The target is ThiS from Flavobacteriaceae, a small sulfur carrier protein of thiamine biosynthesis. Its sequence is: MELKINNQIKQFPLDSLTVQALLDLEIPEKQNGIAVAINATVIPRINWNTHILNPTDDILIISATQGG

The site spans two target strands, Ile34 to Ala37 and Leu60 to Ser63, a loop bearing Ala40, Thr41, Val42 and Pro44, and the helical residues Arg45 to Asn47. A 93-residue minibinder meets it with helices 3 and 4. The starting sequence is: SKFSAAEDVLSILYRYRDKNPEKVLEKLEKYKKEFKKYLKGNLGKMLDAMFNYIKKKIDKNGKIEIDEELIEMIREGFEVFDEDFEEEEEEEQ

The two are predicted to dock like this:
Amino acid sequence: MELKINNQIKQFPLDSLTVQALLDLEIPEKQNGIAVAINATVIPRINWNTHILNPTDDILIISATQGG
Amino acid sequence: SKFSAAEDVLSILYRYRDKNPEKVLEKLEKYKKEFKKYLKGNLGKMLDAMFNYIKKKIDKNGKIEIDEELIEMIREGFEVFDEDFEEEEEEEQ
């Protein structure tokens, strides 16, 4: 499937992804200090395993380890 | 060290939780606008997204319920801003 992440189009070999599954592909190491927003609203960590991504979603991912 | 965005937001929620939702939204918006001045690009968008979540949790017909889910989102979500905010803290002299 095709997803727009941080304003960039990325291709994934899966037909369906949750927020957590996407994070496991993009950030396979420790996932501390990560915030995720879908369509300008944050998705809390407790919902990452259940929130299913749509191809039309505008996905924003920020990592504290990437900030600096 | 001295400033945490998460604790500032929680402080606003607790101080004004007995007021109407409009007053709480006013205080949150003022805080967001000041904080956003120090953020660029995607960090600013994430700040907006976090406040959008908080606004959705505020009961427009009554009182704010500060539950554990909201507290955890605020504390965990706002961590991304604390590291970028440190440069300004060191310049206070």
């Amino acid at each position: 499937m095709e997803l727009k992440i941080n304003n960039q189009i990325k291709q994934f070999p899966l037909d369906s992804l949750t927020v957590q599954a996407l994070l496991d592909l993009e950030i396979p190491e420790k996932q501390n200090g990560i915030a995720v927003a879908i369509n300008a609203t944050v998705i809390p960590r407790i919902n990452w395993n259940t929130h299913i991504l749509n191809p039309t979603d505008d996905i924003l991912i920020i990592s504290a380890t990437q900030g600096g | 060290s001295k400033f945490s965005a998460a604790e500032d937001v929680l402080s606003i929620l607790y101080r004004y939780r007995d007021k109407n939702p409009e007053k709480v939204l006013e205080k949150l918006e003022k805080y967001k606008k000041e904080f956003k001045k120090y953020l660029k690009g995607n960090l600013g968008k994430m700040l907006d997204a976090m406040f959008n979540y908080i606004k959705k949790k505020i009961d427009k017909n009554g009182k704010i319920e500060i539950d554990e889910e909201l507290i955890e989102m605020i504390r965990e979500g706002f961590e991304v801003f604390d590291e970028d905010f440190e440069e300004e803290e060191e310049e206070e002299q």

Nothing here is measured in a laboratory: structures and outcomes alike are computed. All substitutions are in the binder, and target residues are always identified as such. Each trial is compared with the working design, the best obtained up to that point.

Once K45G and A49F are introduced in trial 1, the design becomes a much weaker predicted binder. Both lie in helix 3, where Lys45 grazes target Leu60, and Ala49 rests against target Ala40 and Thr41 while making a backbone-to-backbone hydrogen bond with target Val42. The variant cannot be placed reliably on the target. A phenyl ring may not fit at such close range, and glycine may destabilize the helix.

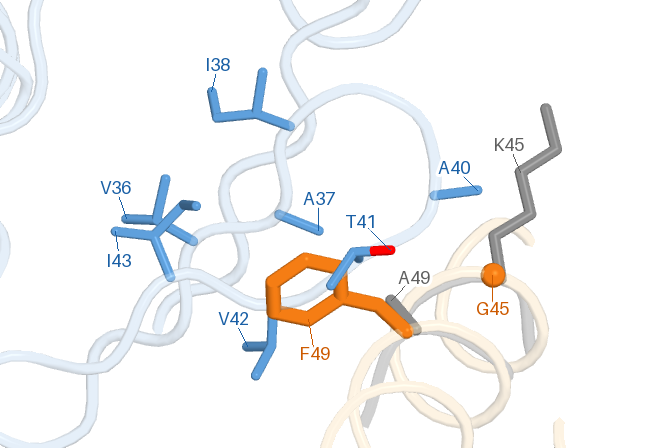
A49F and K45G overlaid on the earlier pose near target Ala40, Thr41 and Val42, with old side chains gray, new ones orange and target residues blue. Throughout, dashed lines are the polar contacts of just the one model drawn; the discussion ignores those that don't recur across predictions.

Trial 2 tests M46I with M73V, and the verdict is a predicted loss. In helix 3, Met46 reaches across target Ala35, Val36, Ala37, Leu60 and Ile62, whereas isoleucine misses target Val36 and Ala37. In helix 4, Val73 keeps methionine's contact with target Pro44 but loses target Val42, as does binder Tyr53. The shorter, branched side chains seem to cover this nonpolar surface less well.

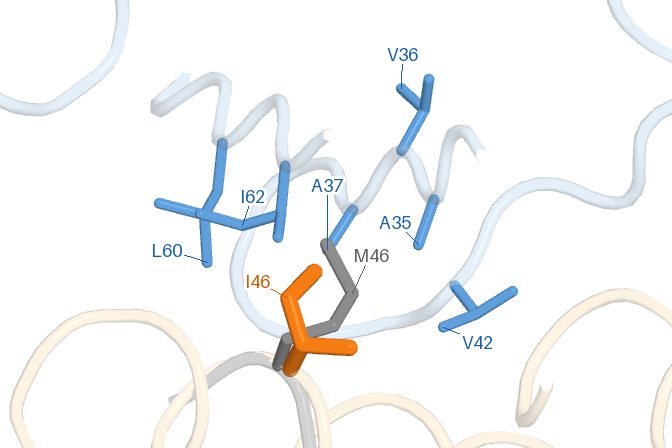
M46I with target Ala35, Val36, Ala37, Leu60 and Ile62.

When N42I and A49L enter helix 3 in trial 3, predicted binding declines sharply. Ile42 adds target Asn6 and Ile62 to asparagine's contact with target Leu60. Leu49, however, retains only target Ala40 and loses the backbone hydrogen bond. The bonds from binder Asn52 to the target Ala40 backbone and from binder Lys56 to target Thr41 also disappear, suggesting that added bulk pushes the helix off the loop.

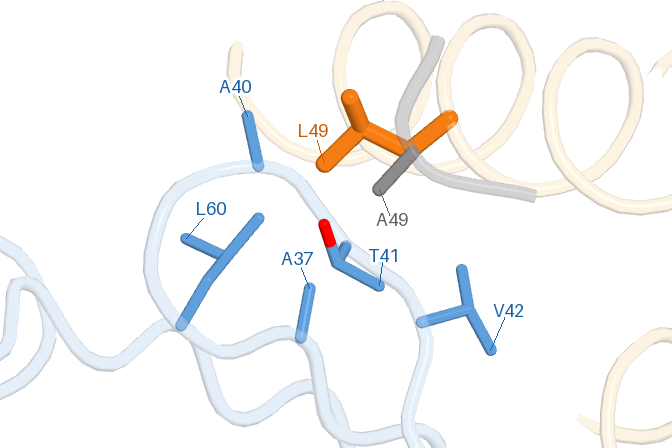
A49L with target Ala37, Ala40, Thr41 and Val42.

Applied in trial 4, D18N and E83K are predicted to be neutral for binding. Position 18 sits in a binder loop and has no lasting contact in either form. In helix 4, Glu83 skims target Thr65 and its replacement skims target Ala64, so the charge reversal probably has little to act on.

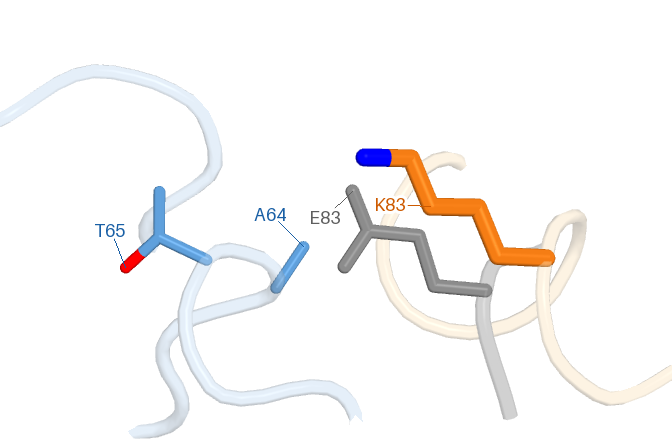
E83K with target Ala64 and Thr65.

With N42W and K56L in trial 5, the design becomes a far weaker binder in the prediction. Trp42 spreads over target Asn6, Asn7, Leu60 and Ile62, but Leu56, further along helix 3, cannot reproduce lysine's hydrogen bond to target Thr41 and hardly reaches it. The missing bond, the bulky indole or both could be responsible.

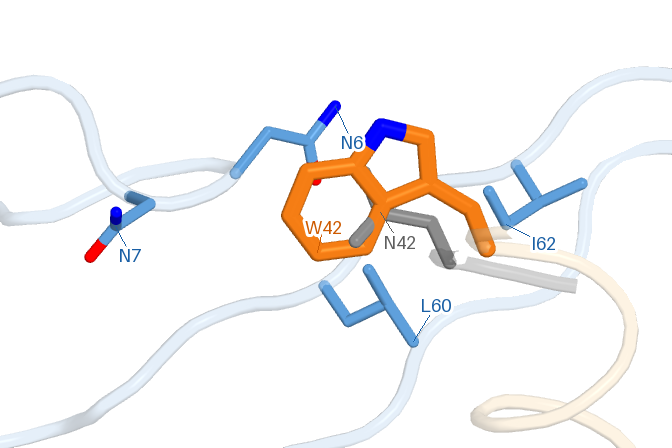
N42W with target Asn6, Asn7, Leu60 and Ile62.

Trial 6 examines M50L with D84E, and the computed verdict is neutral. Leu50 in helix 3 lies against target Val42 as methionine does, consistent with a conservative hydrophobic exchange. Neither acidic residue at position 84 in helix 4 engages the target consistently. The starting sequence remains the working design.

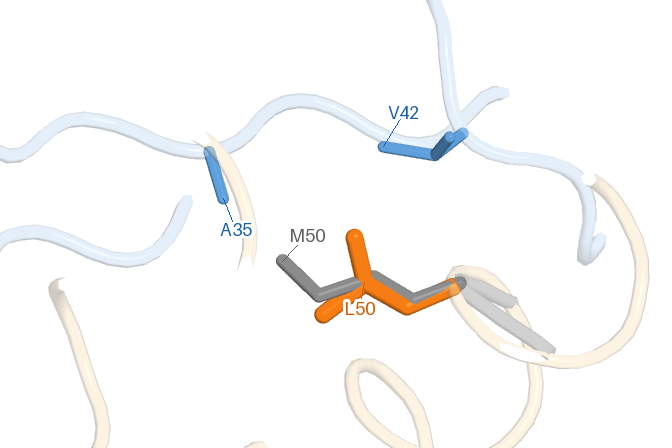
M50L with target Ala35 and Val42.

When L43F and G77V are introduced in trial 7, predicted binding improves. In helix 3, Leu43 only brushes target Ile62, whereas phenylalanine settles against it. In helix 4, Gly77 has a marginal contact with target Ala35, whereas valine meets target Val42. Nearby, binder Glu69 gains target Pro44 and binder Glu76 bonds to the target Arg45 backbone, although Met50 and Val80 each give up some packing. Better filling of nonpolar space is a plausible cause, but the two substitutions cannot be credited separately. Both are carried forward.

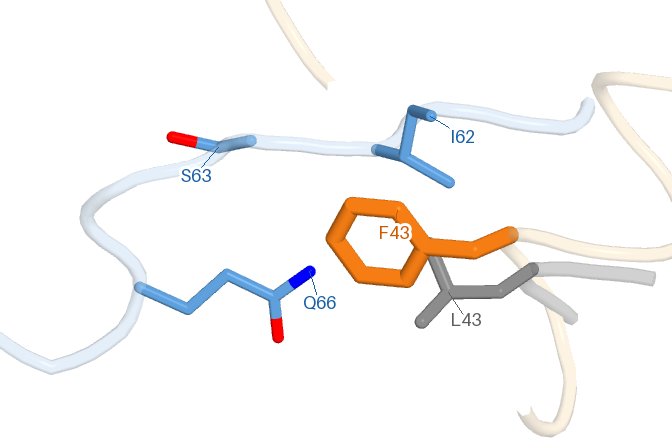
L43F with target Ile62, Ser63 and Gln66.

In trial 8, A49Q and E69M are predicted to be strongly detrimental. In the working design, Glu69 of helix 4 lies against target Pro44 and Ile46 and hydrogen-bonds to target Asn47. No dependable bound arrangement emerges for the variant. Methionine would presumably forfeit that bond, while glutamine may crowd the loop beside position 49.

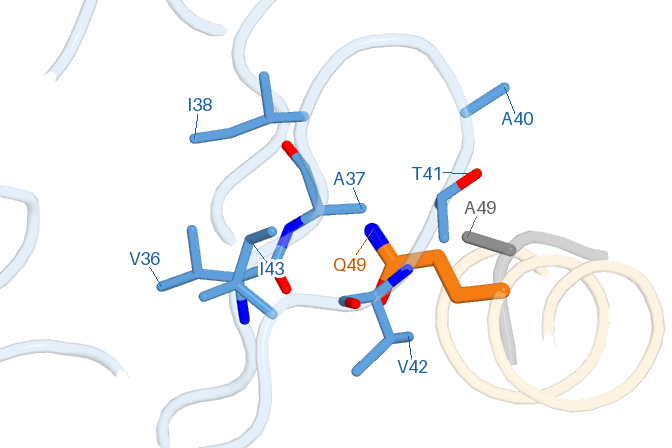
A49Q overlaid on the earlier pose, with target Val36 to Ile38 and Ala40 to Ile43.

Once E83K and E87R are introduced in trial 9, the design becomes a tighter predicted binder. Toward the end of helix 4, Glu87 has no stable partner, but the longer arginine donates a hydrogen bond to the target Ala64 backbone. Position 83 exchanges packing against target Ala64 for glancing contacts with target Asn32, Gly33 and Ala64. Because E83K belongs to a neutral pair in trial 4, Arg87 is the likelier contributor, though the background differs. Both substitutions join the working design.

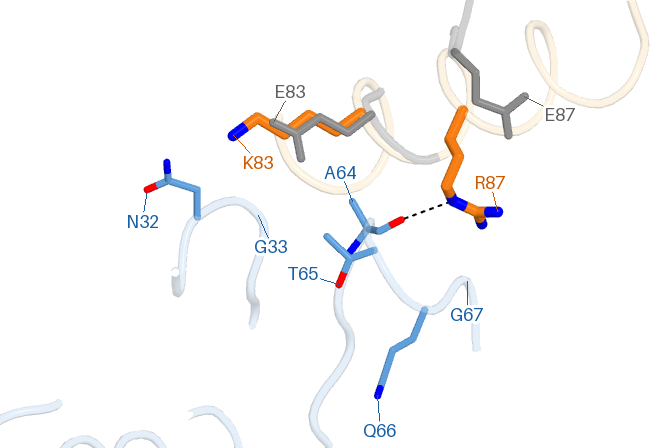
E83K and E87R with target Asn32, Gly33 and Ala64 to Gly67.

Trial 10 tests A49T with K83S, and the verdict is a large predicted loss. Ser83 remains peripheral, near target Ala64 and Gln66. Thr49 keeps target Ala40 but loses target Thr41 and the backbone bond to target Val42. Binder Asn52 and Tyr53 also release the loop. The resemblance to trial 3 suggests that even a modest branched side chain is too large here.

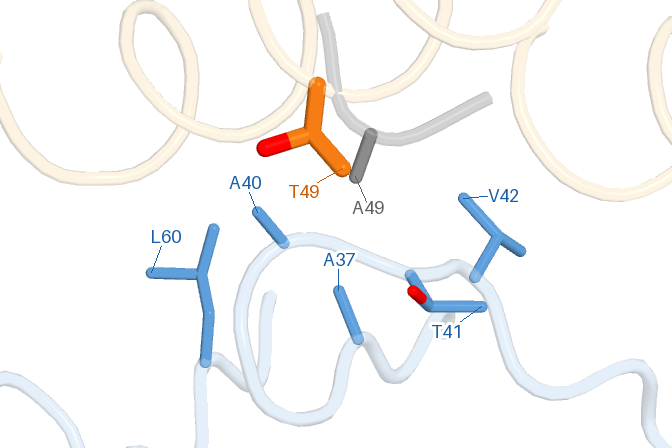
A49T with target Ala37, Ala40, Thr41 and Val42.

When F43T and M50R enter helix 3 in trial 11, modelled binding falls steeply. Beforehand, Phe43 leans on target Ile62 and Met50 lies just within reach of target Val42. The variant's position is too uncertain to assign contacts. Threonine removes an aromatic surface and arginine brings a charge toward a hydrophobic patch, so either might disrupt the interface.

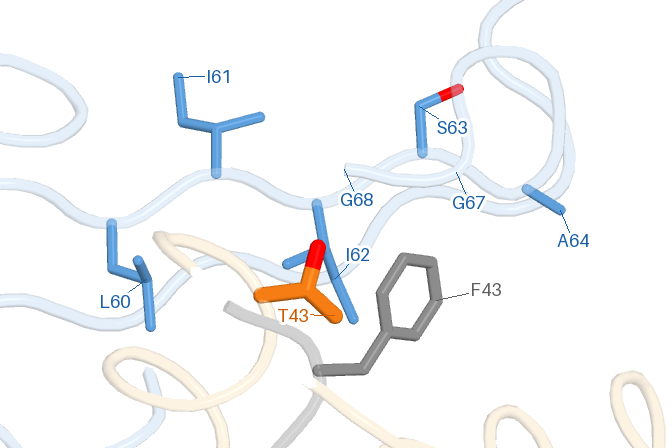
F43T overlaid on the earlier pose, with target Leu60 to Ala64.

Applied in trial 12, A49L and N52E are predicted to be highly detrimental. Leu49 again holds only target Ala40, and the backbone bond to target Val42 is gone. Glu52 lacks the amide donor that asparagine offers the target Ala40 backbone and finds no regular partner. Binder Lys56 loses its bond to target Thr41, while Tyr53 and Val77 lose packing. A new bond from binder Arg87 to the target Thr65 backbone apparently cannot offset the loosened grip on the loop.

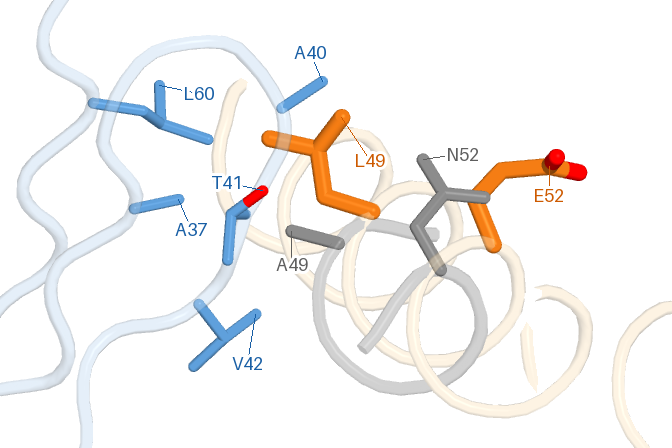
A49L and N52E with target Ala40, Thr41 and Val42.

With D59L and V80I in trial 13, predicted binding becomes neither tighter nor weaker. Position 59 in helix 3 stays out of the interface. In helix 4, Ile80 keeps valine's contacts with target Gly33, Ile34 and Ile62 and adds target Ala35 and Ala64. Binder Val77 meanwhile loses target Val42, so packing may simply be redistributed.

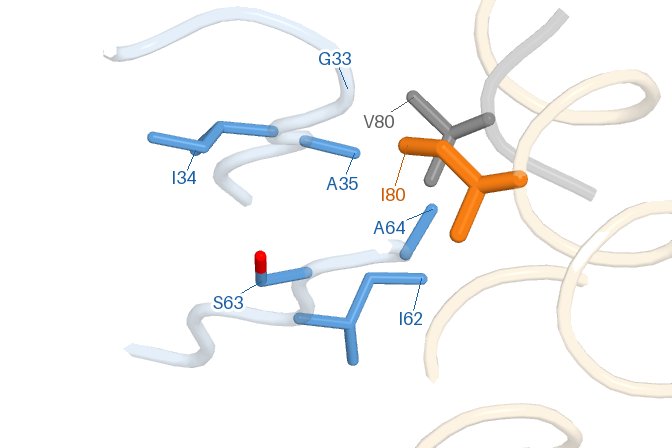
V80I with target Gly33 to Ala35 and Ile62 to Ala64.

Trial 14 pairs F43Y with E92L, and the predicted verdict is neutral. Tyrosine preserves the ring's contact with target Ile62 and adds a hydrogen bond to the target Ser63 backbone, which may only repay the cost of removing water from its hydroxyl. Position 92, at the end of helix 4, makes no persistent contact before or after.

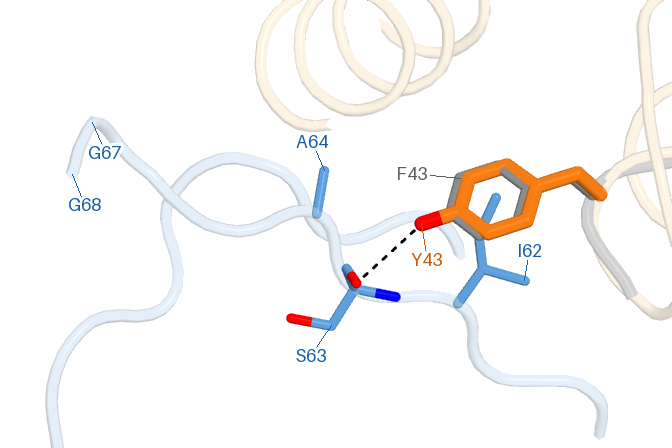
F43Y with target Ile62, Ser63 and Ala64.

When E69T and E76Y enter helix 4 in trial 15, predicted binding holds steady. Thr69 keeps target Pro44 but loses target Ile46 and Asn47. Tyr76 trades glutamate's bond to the target Arg45 backbone for bonds to the backbone of target Gly33 and Ile34, and lies against target Ile34 and Arg45. Binder Glu72 gains a salt bridge with target Arg45. The gains and losses appear to balance.

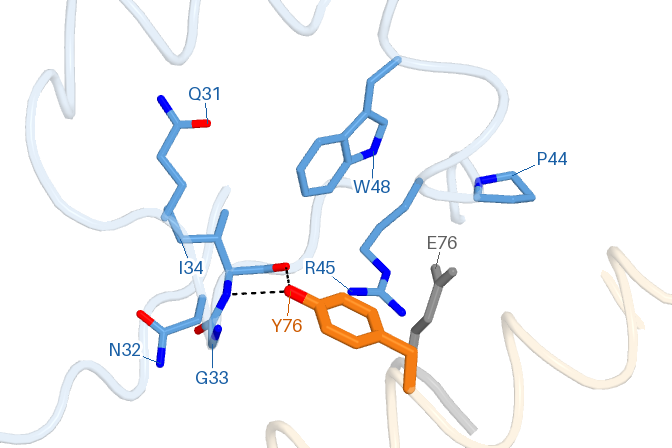
E76Y with target Gly33, Ile34, Pro44 and Arg45.

Combined in trial 16, F43Y and V80I are predicted to be neutral for binding. Tyr43 again bonds to the target Ser63 backbone, and Ile80 again extends to target Ala35 and Ala64. Binder Met73 loses target Pro44, and binder Glu76 switches to a salt bridge with target Arg45. The contacts do not clearly explain why the additions bring no benefit.

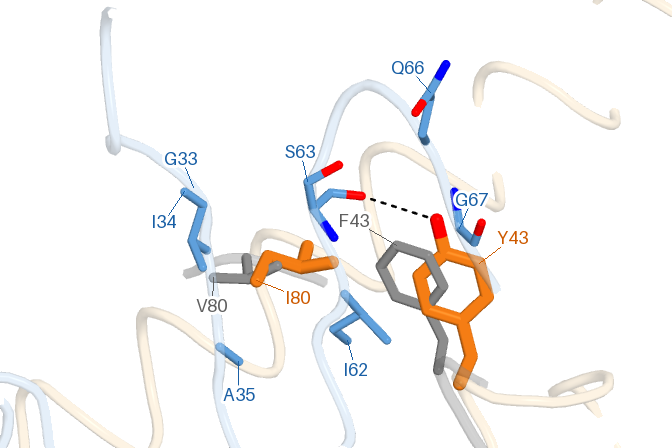
V80I and F43Y with target Gly33 to Ala35, Ile62 and Ser63.

The best design overall carries L43F, G77V, E83K and E87R. It has a confidently modelled interface and is predicted to bind better than the starting design. Its sequence is: SKFSAAEDVLSILYRYRDKNPEKVLEKLEKYKKEFKKYLKGNFGKMLDAMFNYIKKKIDKNGKIEIDEELIEMIREVFEVFDKDFEREEEEEQ

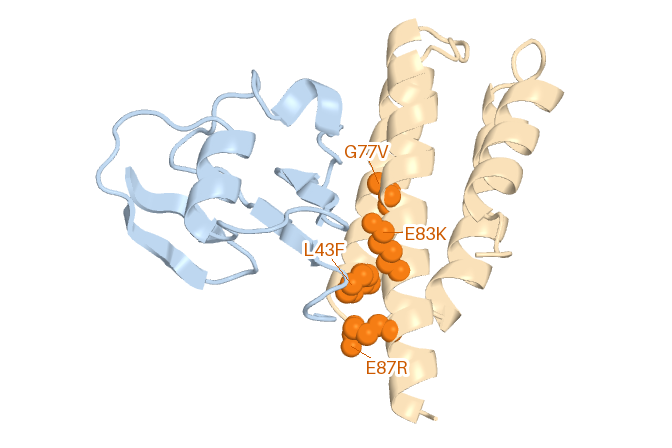
The final complex, with the target pale blue, the binder pale orange and side chains that differ from the start as orange spheres.

The predictions favor a binder whose helix 3 lies close against the target loop from Ala40 to Val42, with alanine at position 49 and the hydrogen-bond donors Asn52 and Lys56 alongside. Every pair that enlarges Ala49 gives a large predicted loss, although that change is never tested alone. Over the target's strands and its Val42 and Pro44, they favor hydrophobic side chains: long, flexible methionines at binder positions 46 and 73, and an aromatic ring at 43 together with valine at 77. At the edge, Arg87, introduced with Lys83, supplies a long donor that reaches the target backbone.

Binder position 50 tolerates methionine or leucine, position 80 valine or isoleucine, and positions 69 and 76 a joint exchange to threonine and tyrosine. Extra contacts do not by themselves ensure better predicted binding. Bulk at 49 is the clearest thing to avoid. On thinner evidence from paired substitutions, the predictions also disfavor large hydrophobic residues at 42, shortening Met46 and Met73, removing the donors at 52 or 56, and combining a small polar residue at 43 with a charge at 50.